# Designing a minibinder for the molybdopterin synthase catalytic subunit

The target is the molybdopterin synthase catalytic subunit from Alphaproteobacteria.

Target sequence: MLELRERAVGHGALVSFEGIVRPVTKQGEALDRLVLDHHPRMTASSLDRIARDGAARFDVRALSVVHRAGAMVPGEIIVLVAVASDHRRDAFRCADYLMDRLKTEAVFWKREQGPFGERWIEPTQRDTEDRERWNEENAGY

Starting binder: DNVLTVVAPDPDDDEEPVVPGDLRPSADSASTLRVTIERRDGRLTATLEVELNGRRYRGRVRLRRR

Every structure and binding effect we discuss here is computed, and none has been measured.

## The binder's first strand

Trial 1 makes three replacements in the binder, L4F, S31A and R39E, and is predicted to bind about as well as the start. Binder E39 gains a salt bridge to target R61 but gives up the arginine's hydrogen bonds to the backbone of target A55 and V60. Binder A31 picks up target H38, while position 4 lets go of target R41. The gains and losses may cancel. The start remains the running best.

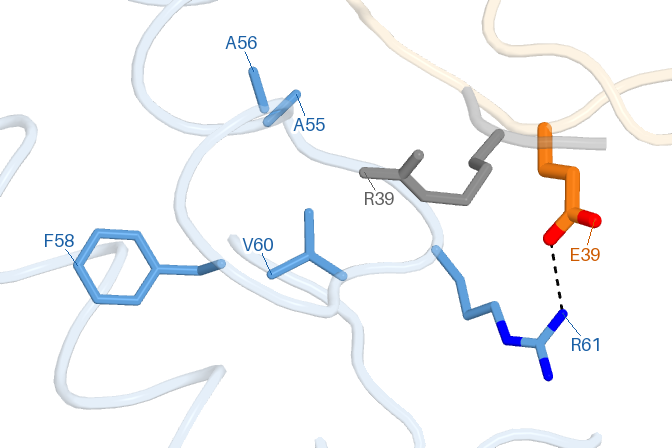
Binder R39E beside target A55, V60 and R61, with the old side chain in gray, the new one in orange and target residues in blue. Dashes in these pictures mark polar contacts in a single prediction; the text follows the consensus of the predictions, so the two can differ.

Trial 2 tries L4V, I37L and L63E, and predicted binding again hardly moves. Treat that tie cautiously, because the variant has no reliable placement on the target. We cannot tell whether leucine takes over the packing of binder I37 against target A51, R52, A55 and L63. We keep the start.

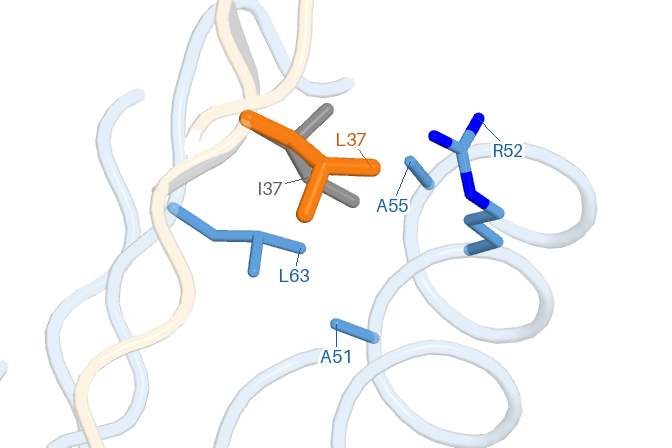
Binder I37L with target A51, R52, A55 and L63.

With S31T and I37W, trial 3 is predicted to bind worse. Both positions make backbone hydrogen bonds to the target in the start, 31 with A69 and 37 with L63, but now the binding geometry is uncertain. Tryptophan may be too large for the space isoleucine fills, though the threonine could also contribute. Neither is kept.

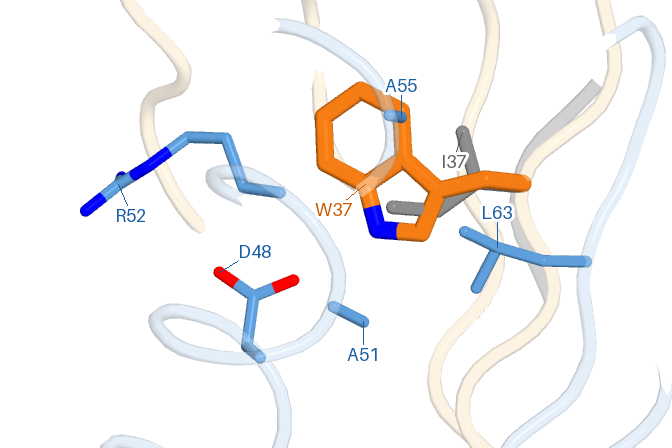
Binder I37W among target D48, A51, R52, A55 and L63.

## The long loop and the target's helix

Trial 4 combines E15L, G21A and L33F, and is predicted to bind far more tightly. Binder L33 already touches target T43, A44 and L47; the broader phenylalanine keeps these and reaches H38 and P40 too. In the binder's long loop, L15 now lies against target D48, where a glutamate would face its own charge, and binder E16 and V19 settle onto the target. A21 only grazes target R41, as the glycine did.

Better hydrophobic filling and less repulsion are both plausible causes, but we cannot divide the credit. All three replacements enter the new running best.

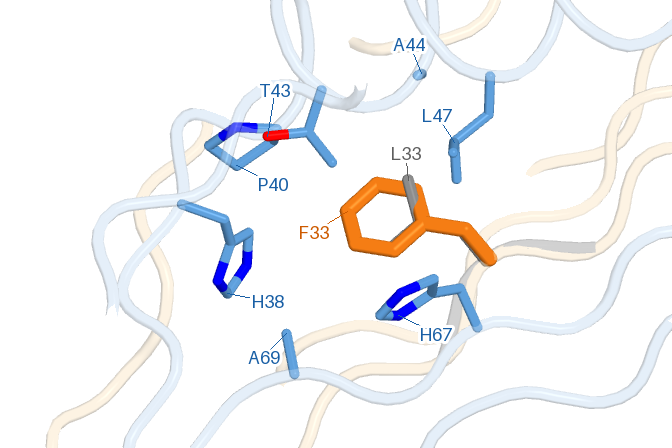
Binder L33F with target H38, P40, T43, A44, L47, H67 and A69.

L15F alone, in trial 5, is predicted to destabilize the complex greatly. Where the leucine meets target D48, the phenylalanine lies on R41 and S45, and binder E16 and V19 lose their packing against R41. The loop seems to accommodate the ring poorly. Leucine stays.

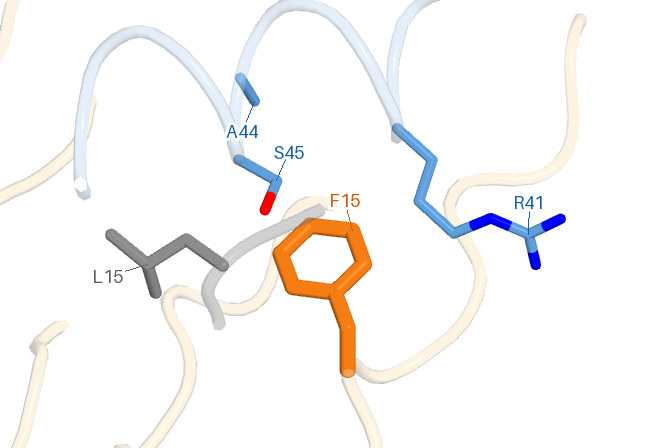
Binder L15F near target R41, A44 and S45, with the old binder laid onto the new pose.

Trial 6 pairs L15F with F33M and is predicted to bind more weakly than the running best. This time binder F15 stays on target D48, yet binder E16 still leaves target R41. The flexible methionine reaches target F108 but gives up P40 and A44. Since L15F alone costs more, we cannot blame the methionine. The pair is dropped.

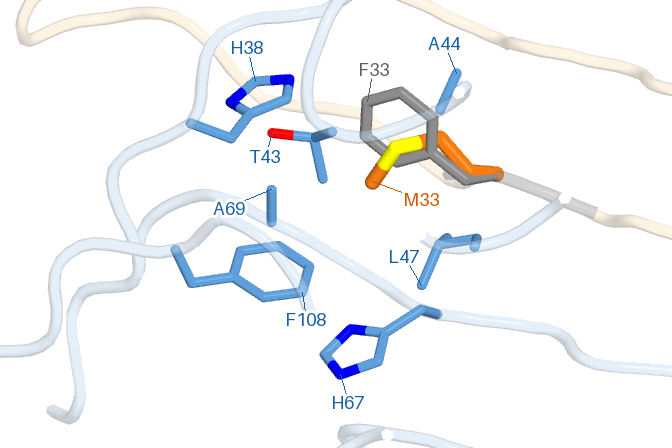
Binder F33M with target H38, T43, A44, L47 and F108.

For trial 7, with P20F, F33S and I37V, the prediction is much worse binding. Serine keeps the backbone bond to target H67 but loses all the ring's packing, and the binder shifts on the target. Binder V37 retains the isoleucine's partners, while F20 finds no lasting contact. Emptying the site at 33 is the likeliest cause, although it is not tested alone. We keep none of them.

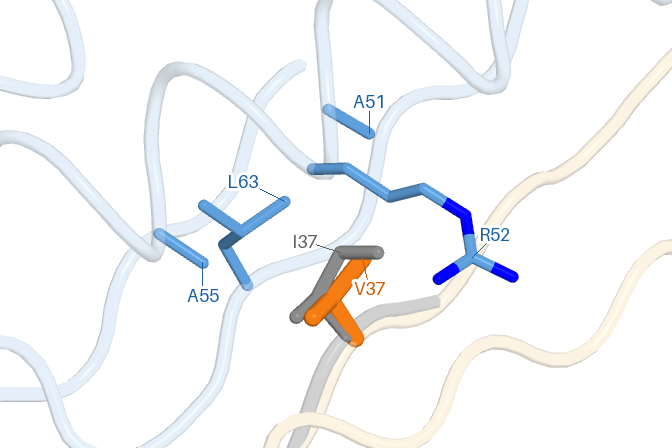
Binder I37V against target A51, R52, A55 and L63.

## The strand pairing and its neighboring loops

Trial 8 introduces V19Q and S31Q, and is predicted to bind far more weakly. In the running best, binder V19 rests on target P40 and R41, and binder S31 hydrogen-bonds to target H38. Long, polar glutamines may fit these close contacts badly, but the modelled complex is too uncertain to show it. Both are discarded.

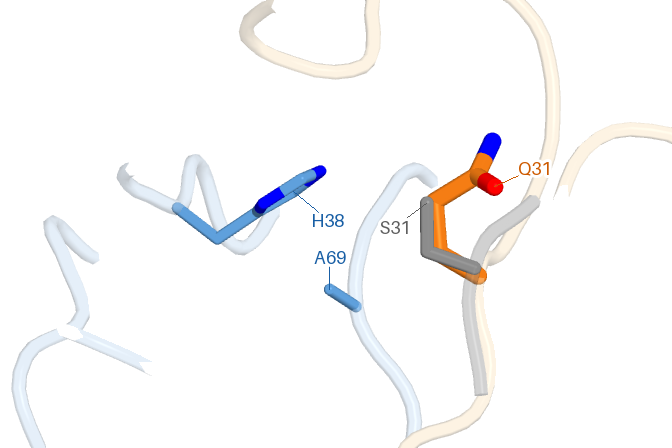
Binder S31Q beside target H38 and A69.

L15R, V35H and V61I, in trial 9, are predicted to destabilize the complex severely. No dependable arrangement emerges, so any explanation is a guess. Binder V35 normally nestles against target L47, D48 and A51, a spot that may reject a larger, polar histidine. Arginine at 15 might seem a natural partner for target D48, but we learn nothing about it separately. The running best stands.

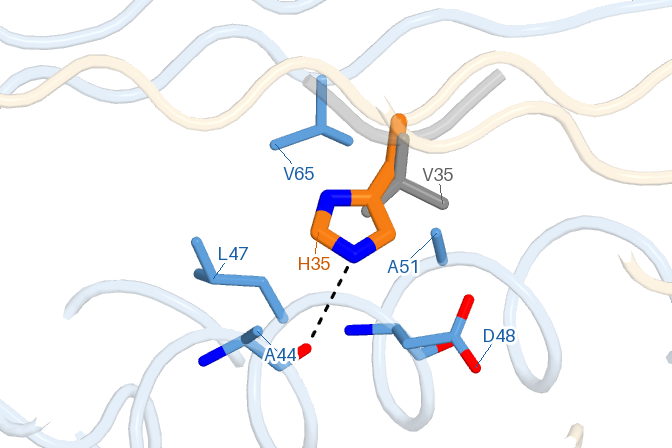
Binder V35H with target A44, L47, D48, A51 and V65.

Trial 10 makes the single replacement T32D and is predicted to bind much worse. Threonine only brushes target V66, H67 and R68, whereas aspartate forms a salt bridge with R68. Binder D13 gains another with target R52, though binder S31 loses its hydrogen bond to target H38.

These contacts do not readily explain so large a drop. Aspartate favors strands much less than threonine does, so it may unsettle the backbone pairing. An added salt bridge is no guarantee of improvement, and we keep T32.

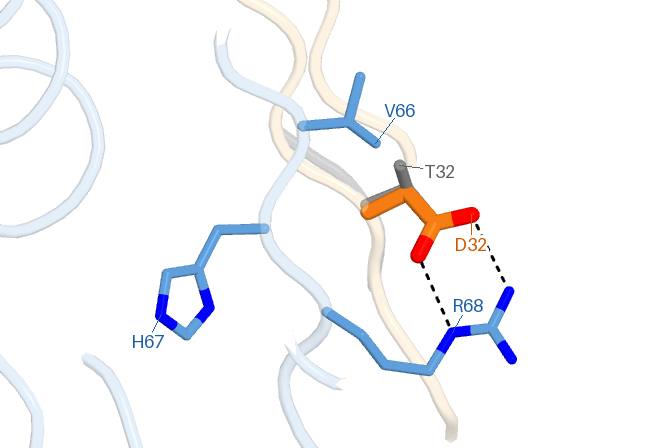
Binder T32D next to target V66, H67 and R68.

In trial 11, A27P is predicted to stabilize the complex. Neither residue has a steady contact with the target, and the only addition elsewhere brings binder E16 near the like charge of target D48, so contacts do not account for the gain. Proline restricts the backbone and may hold the loop in a useful shape. This variant becomes the running best.

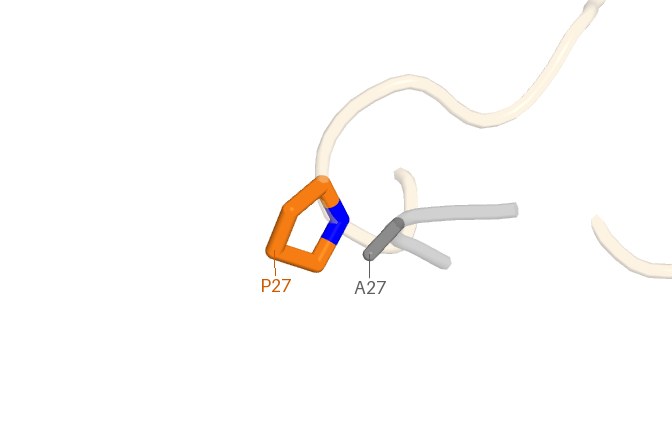
Binder A27P, with no target residue close enough to be drawn.

E38T and R66Q, in trial 12, leave predicted binding essentially unchanged. Binder T38 still lies against target R7 and A62, without the glutamate's salt bridge to R7. Binder Q66 loses the arginine's hydrogen bond and packing at target A56. These outlying interactions apparently matter little, perhaps because water competes for them. Neither replacement is adopted.

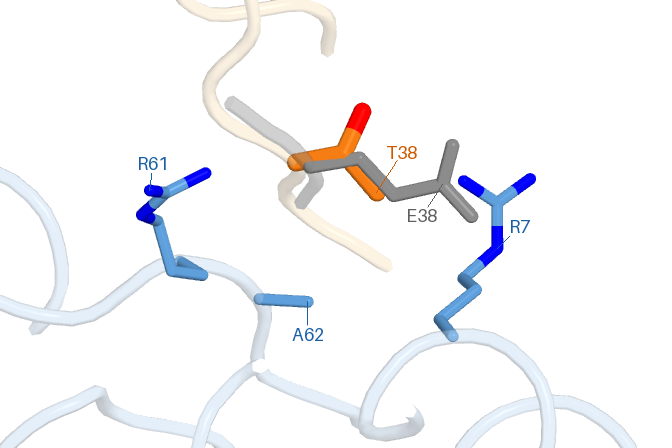
Binder E38T with target R7, R61 and A62.

## Side chains along the helix face

Trial 13 brings in two aromatic rings, A46F and L63Y, and is predicted to bind far worse. Binder F46 now presses on target R52, which the alanine scarcely reached, while binder Y63 loses the leucine's contact with that same residue. The long loop also loses contacts at target D48 and R41. Added bulk near R52 may displace the loop, and we leave both replacements behind.

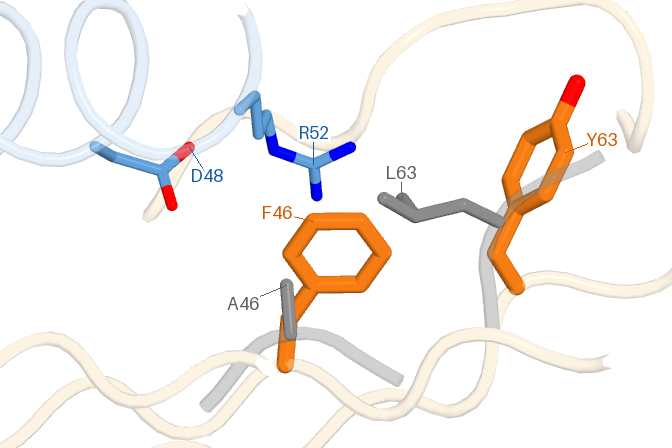
Binder A46F and L63Y near target D48 and R52.

With V19F, S29T and L44V, trial 14 is predicted to bind more weakly. Binder F19 still covers target P40 and R41, but the backbone hydrogen bonds from binder positions 17 and 19 to R41 disappear. The other two positions hardly touch the target before or after. Despite some new contacts elsewhere, the larger side chain at 19 may seat the loop less well. The running best is unchanged.

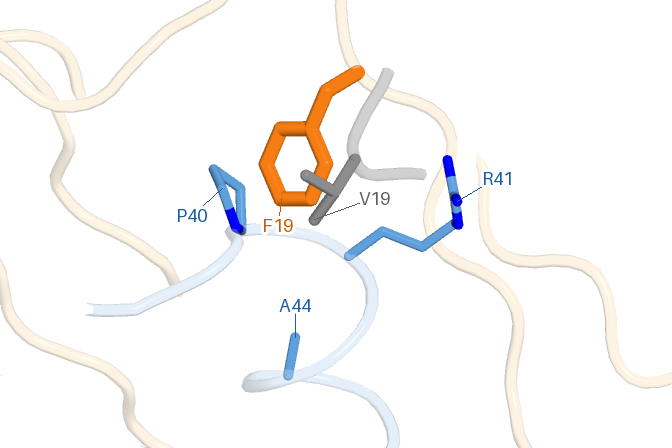
Binder V19F against target P40, R41 and A44.

Trial 15 tests A21I, R34K and V35Q, with a large predicted loss of binding. The variant cannot be placed with confidence. Binder A21 had barely reached the target, and R34 had leaned on target V66. As in trial 9, a polar side chain replaces binder V35 beside target L47 and A51, which makes it a suspect without proving the case. All three are set aside.

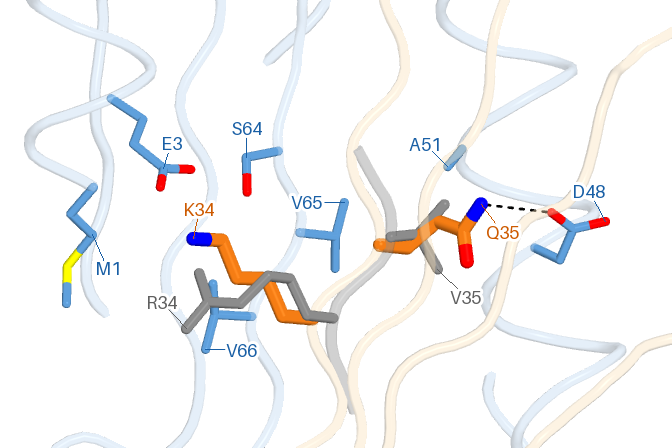
Binder V35Q and R34K with target D48, A51, S64, V65 and V66.

## The ends and middle of the paired strand

Trial 16 combines S26D with R39E and is predicted to bind better. Binder E39 keeps the backbone pairing and packing with target R61, and trades a hydrogen bond to target V60 for a salt bridge with R61. Replacing a like charge with an opposite one makes chemical sense. Position 26 has no steady contact either way, while binder D12 gains a backbone hydrogen bond with target R52.

Recall that R39E was part of a tie in trial 1, so its benefit may depend on context, or S26D may contribute indirectly. Both join the running best.

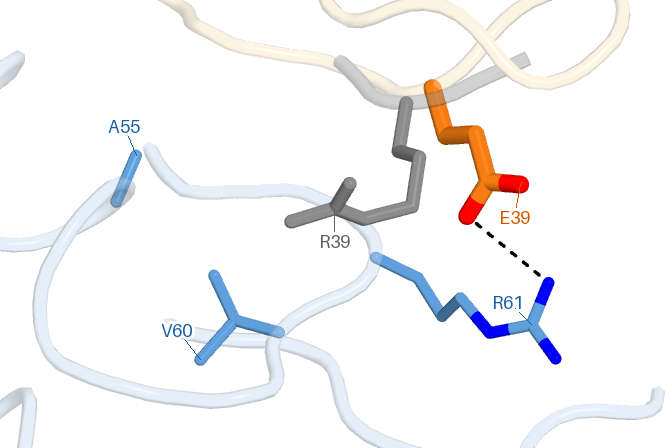
Binder R39E with target A55, V60 and R61.

F33R, alone in trial 17, is predicted to destabilize the complex sharply. The calculation no longer settles on a convincing binding mode. Phenylalanine fills the largely nonpolar site around target P40, A44 and L47, and arginine would probably have to bury a charge there. F33 stays.

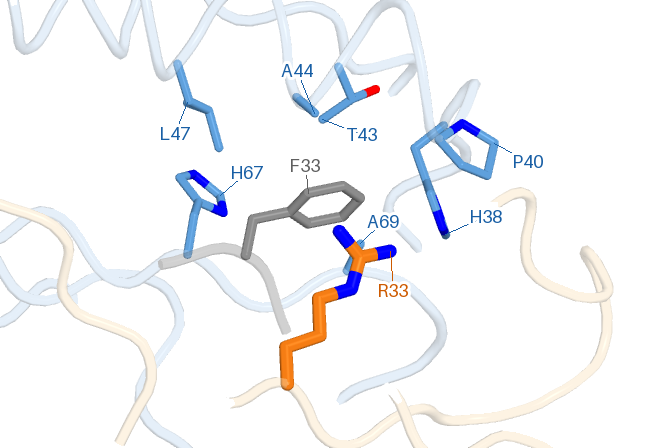
Binder F33R among target H38, P40, T43, A44, L47 and H67, with the variant laid onto the earlier design's pose.

Trial 18 makes L15F and V35L, and is predicted to bind less tightly. Binder L35 keeps all the valine's partners. Binder F15 makes fuller contact with target D48 and R52 than the leucine now does, but binder E16 leaves target R41 and S45, and binder D12 loses its bond to target R52. Every L15F variant pulls E16 off R41, suggesting that the ring disturbs its neighbors. The effect of V35L remains unresolved, and neither is kept.

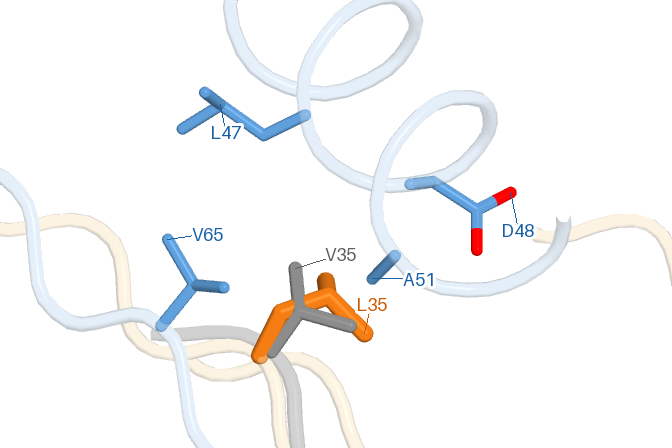
Binder V35L with target L47, D48, A51 and V65.

## What this target wants from a binder

The best design overall comes from trial 16 and carries E15L, G21A, S26D, A27P, L33F and R39E. It is predicted to bind far better than the start, with a confidently modelled interface.

Final binder: DNVLTVVAPDPDDDLEPVVPADLRPDPDSASTFRVTIEERDGRLTATLEVELNGRRYRGRVRLRRR

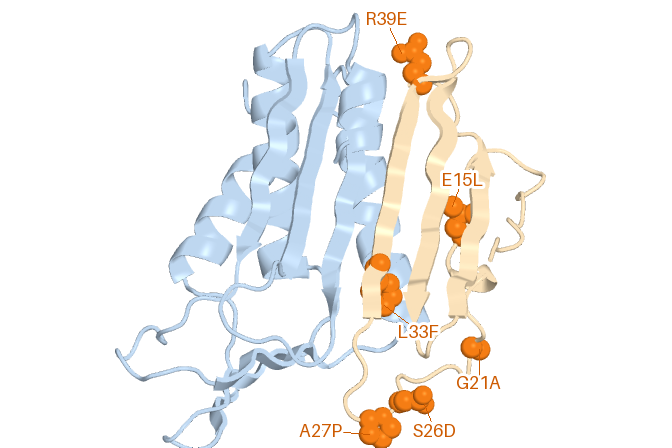
The final complex, with the target in pale blue, the binder in pale orange and side chains that differ from the start as orange spheres.

The predictions favor a binder strand, positions 31 to 39, whose backbone pairs with target residues 69 to 61 and whose hydrophobic side chains face the neighboring helix. They favor phenylalanine at binder 33, reaching from target H38 to L47, and compact nonpolar residues at 35 and 37, here valine and isoleucine. At the strand's ends, binder S31 hydrogen-bonds to target H38, and an acidic residue at 39 complements target R61, though its separate benefit is unproven.

In the binder's long loop, the predictions favor leucine over phenylalanine at 15, valine at 19 against target P40 and R41, and proline at 27, even without a direct contact.

They argue against arginine at binder 33 and aspartate at 32. On less direct evidence, they also discourage serine at 33, polar residues at 35, tryptophan at 37 and added aromatic bulk near target R52. Throughout, they tend to favor replacements that preserve the fit of the strand and loop over those that add one attractive contact at their neighbors' expense.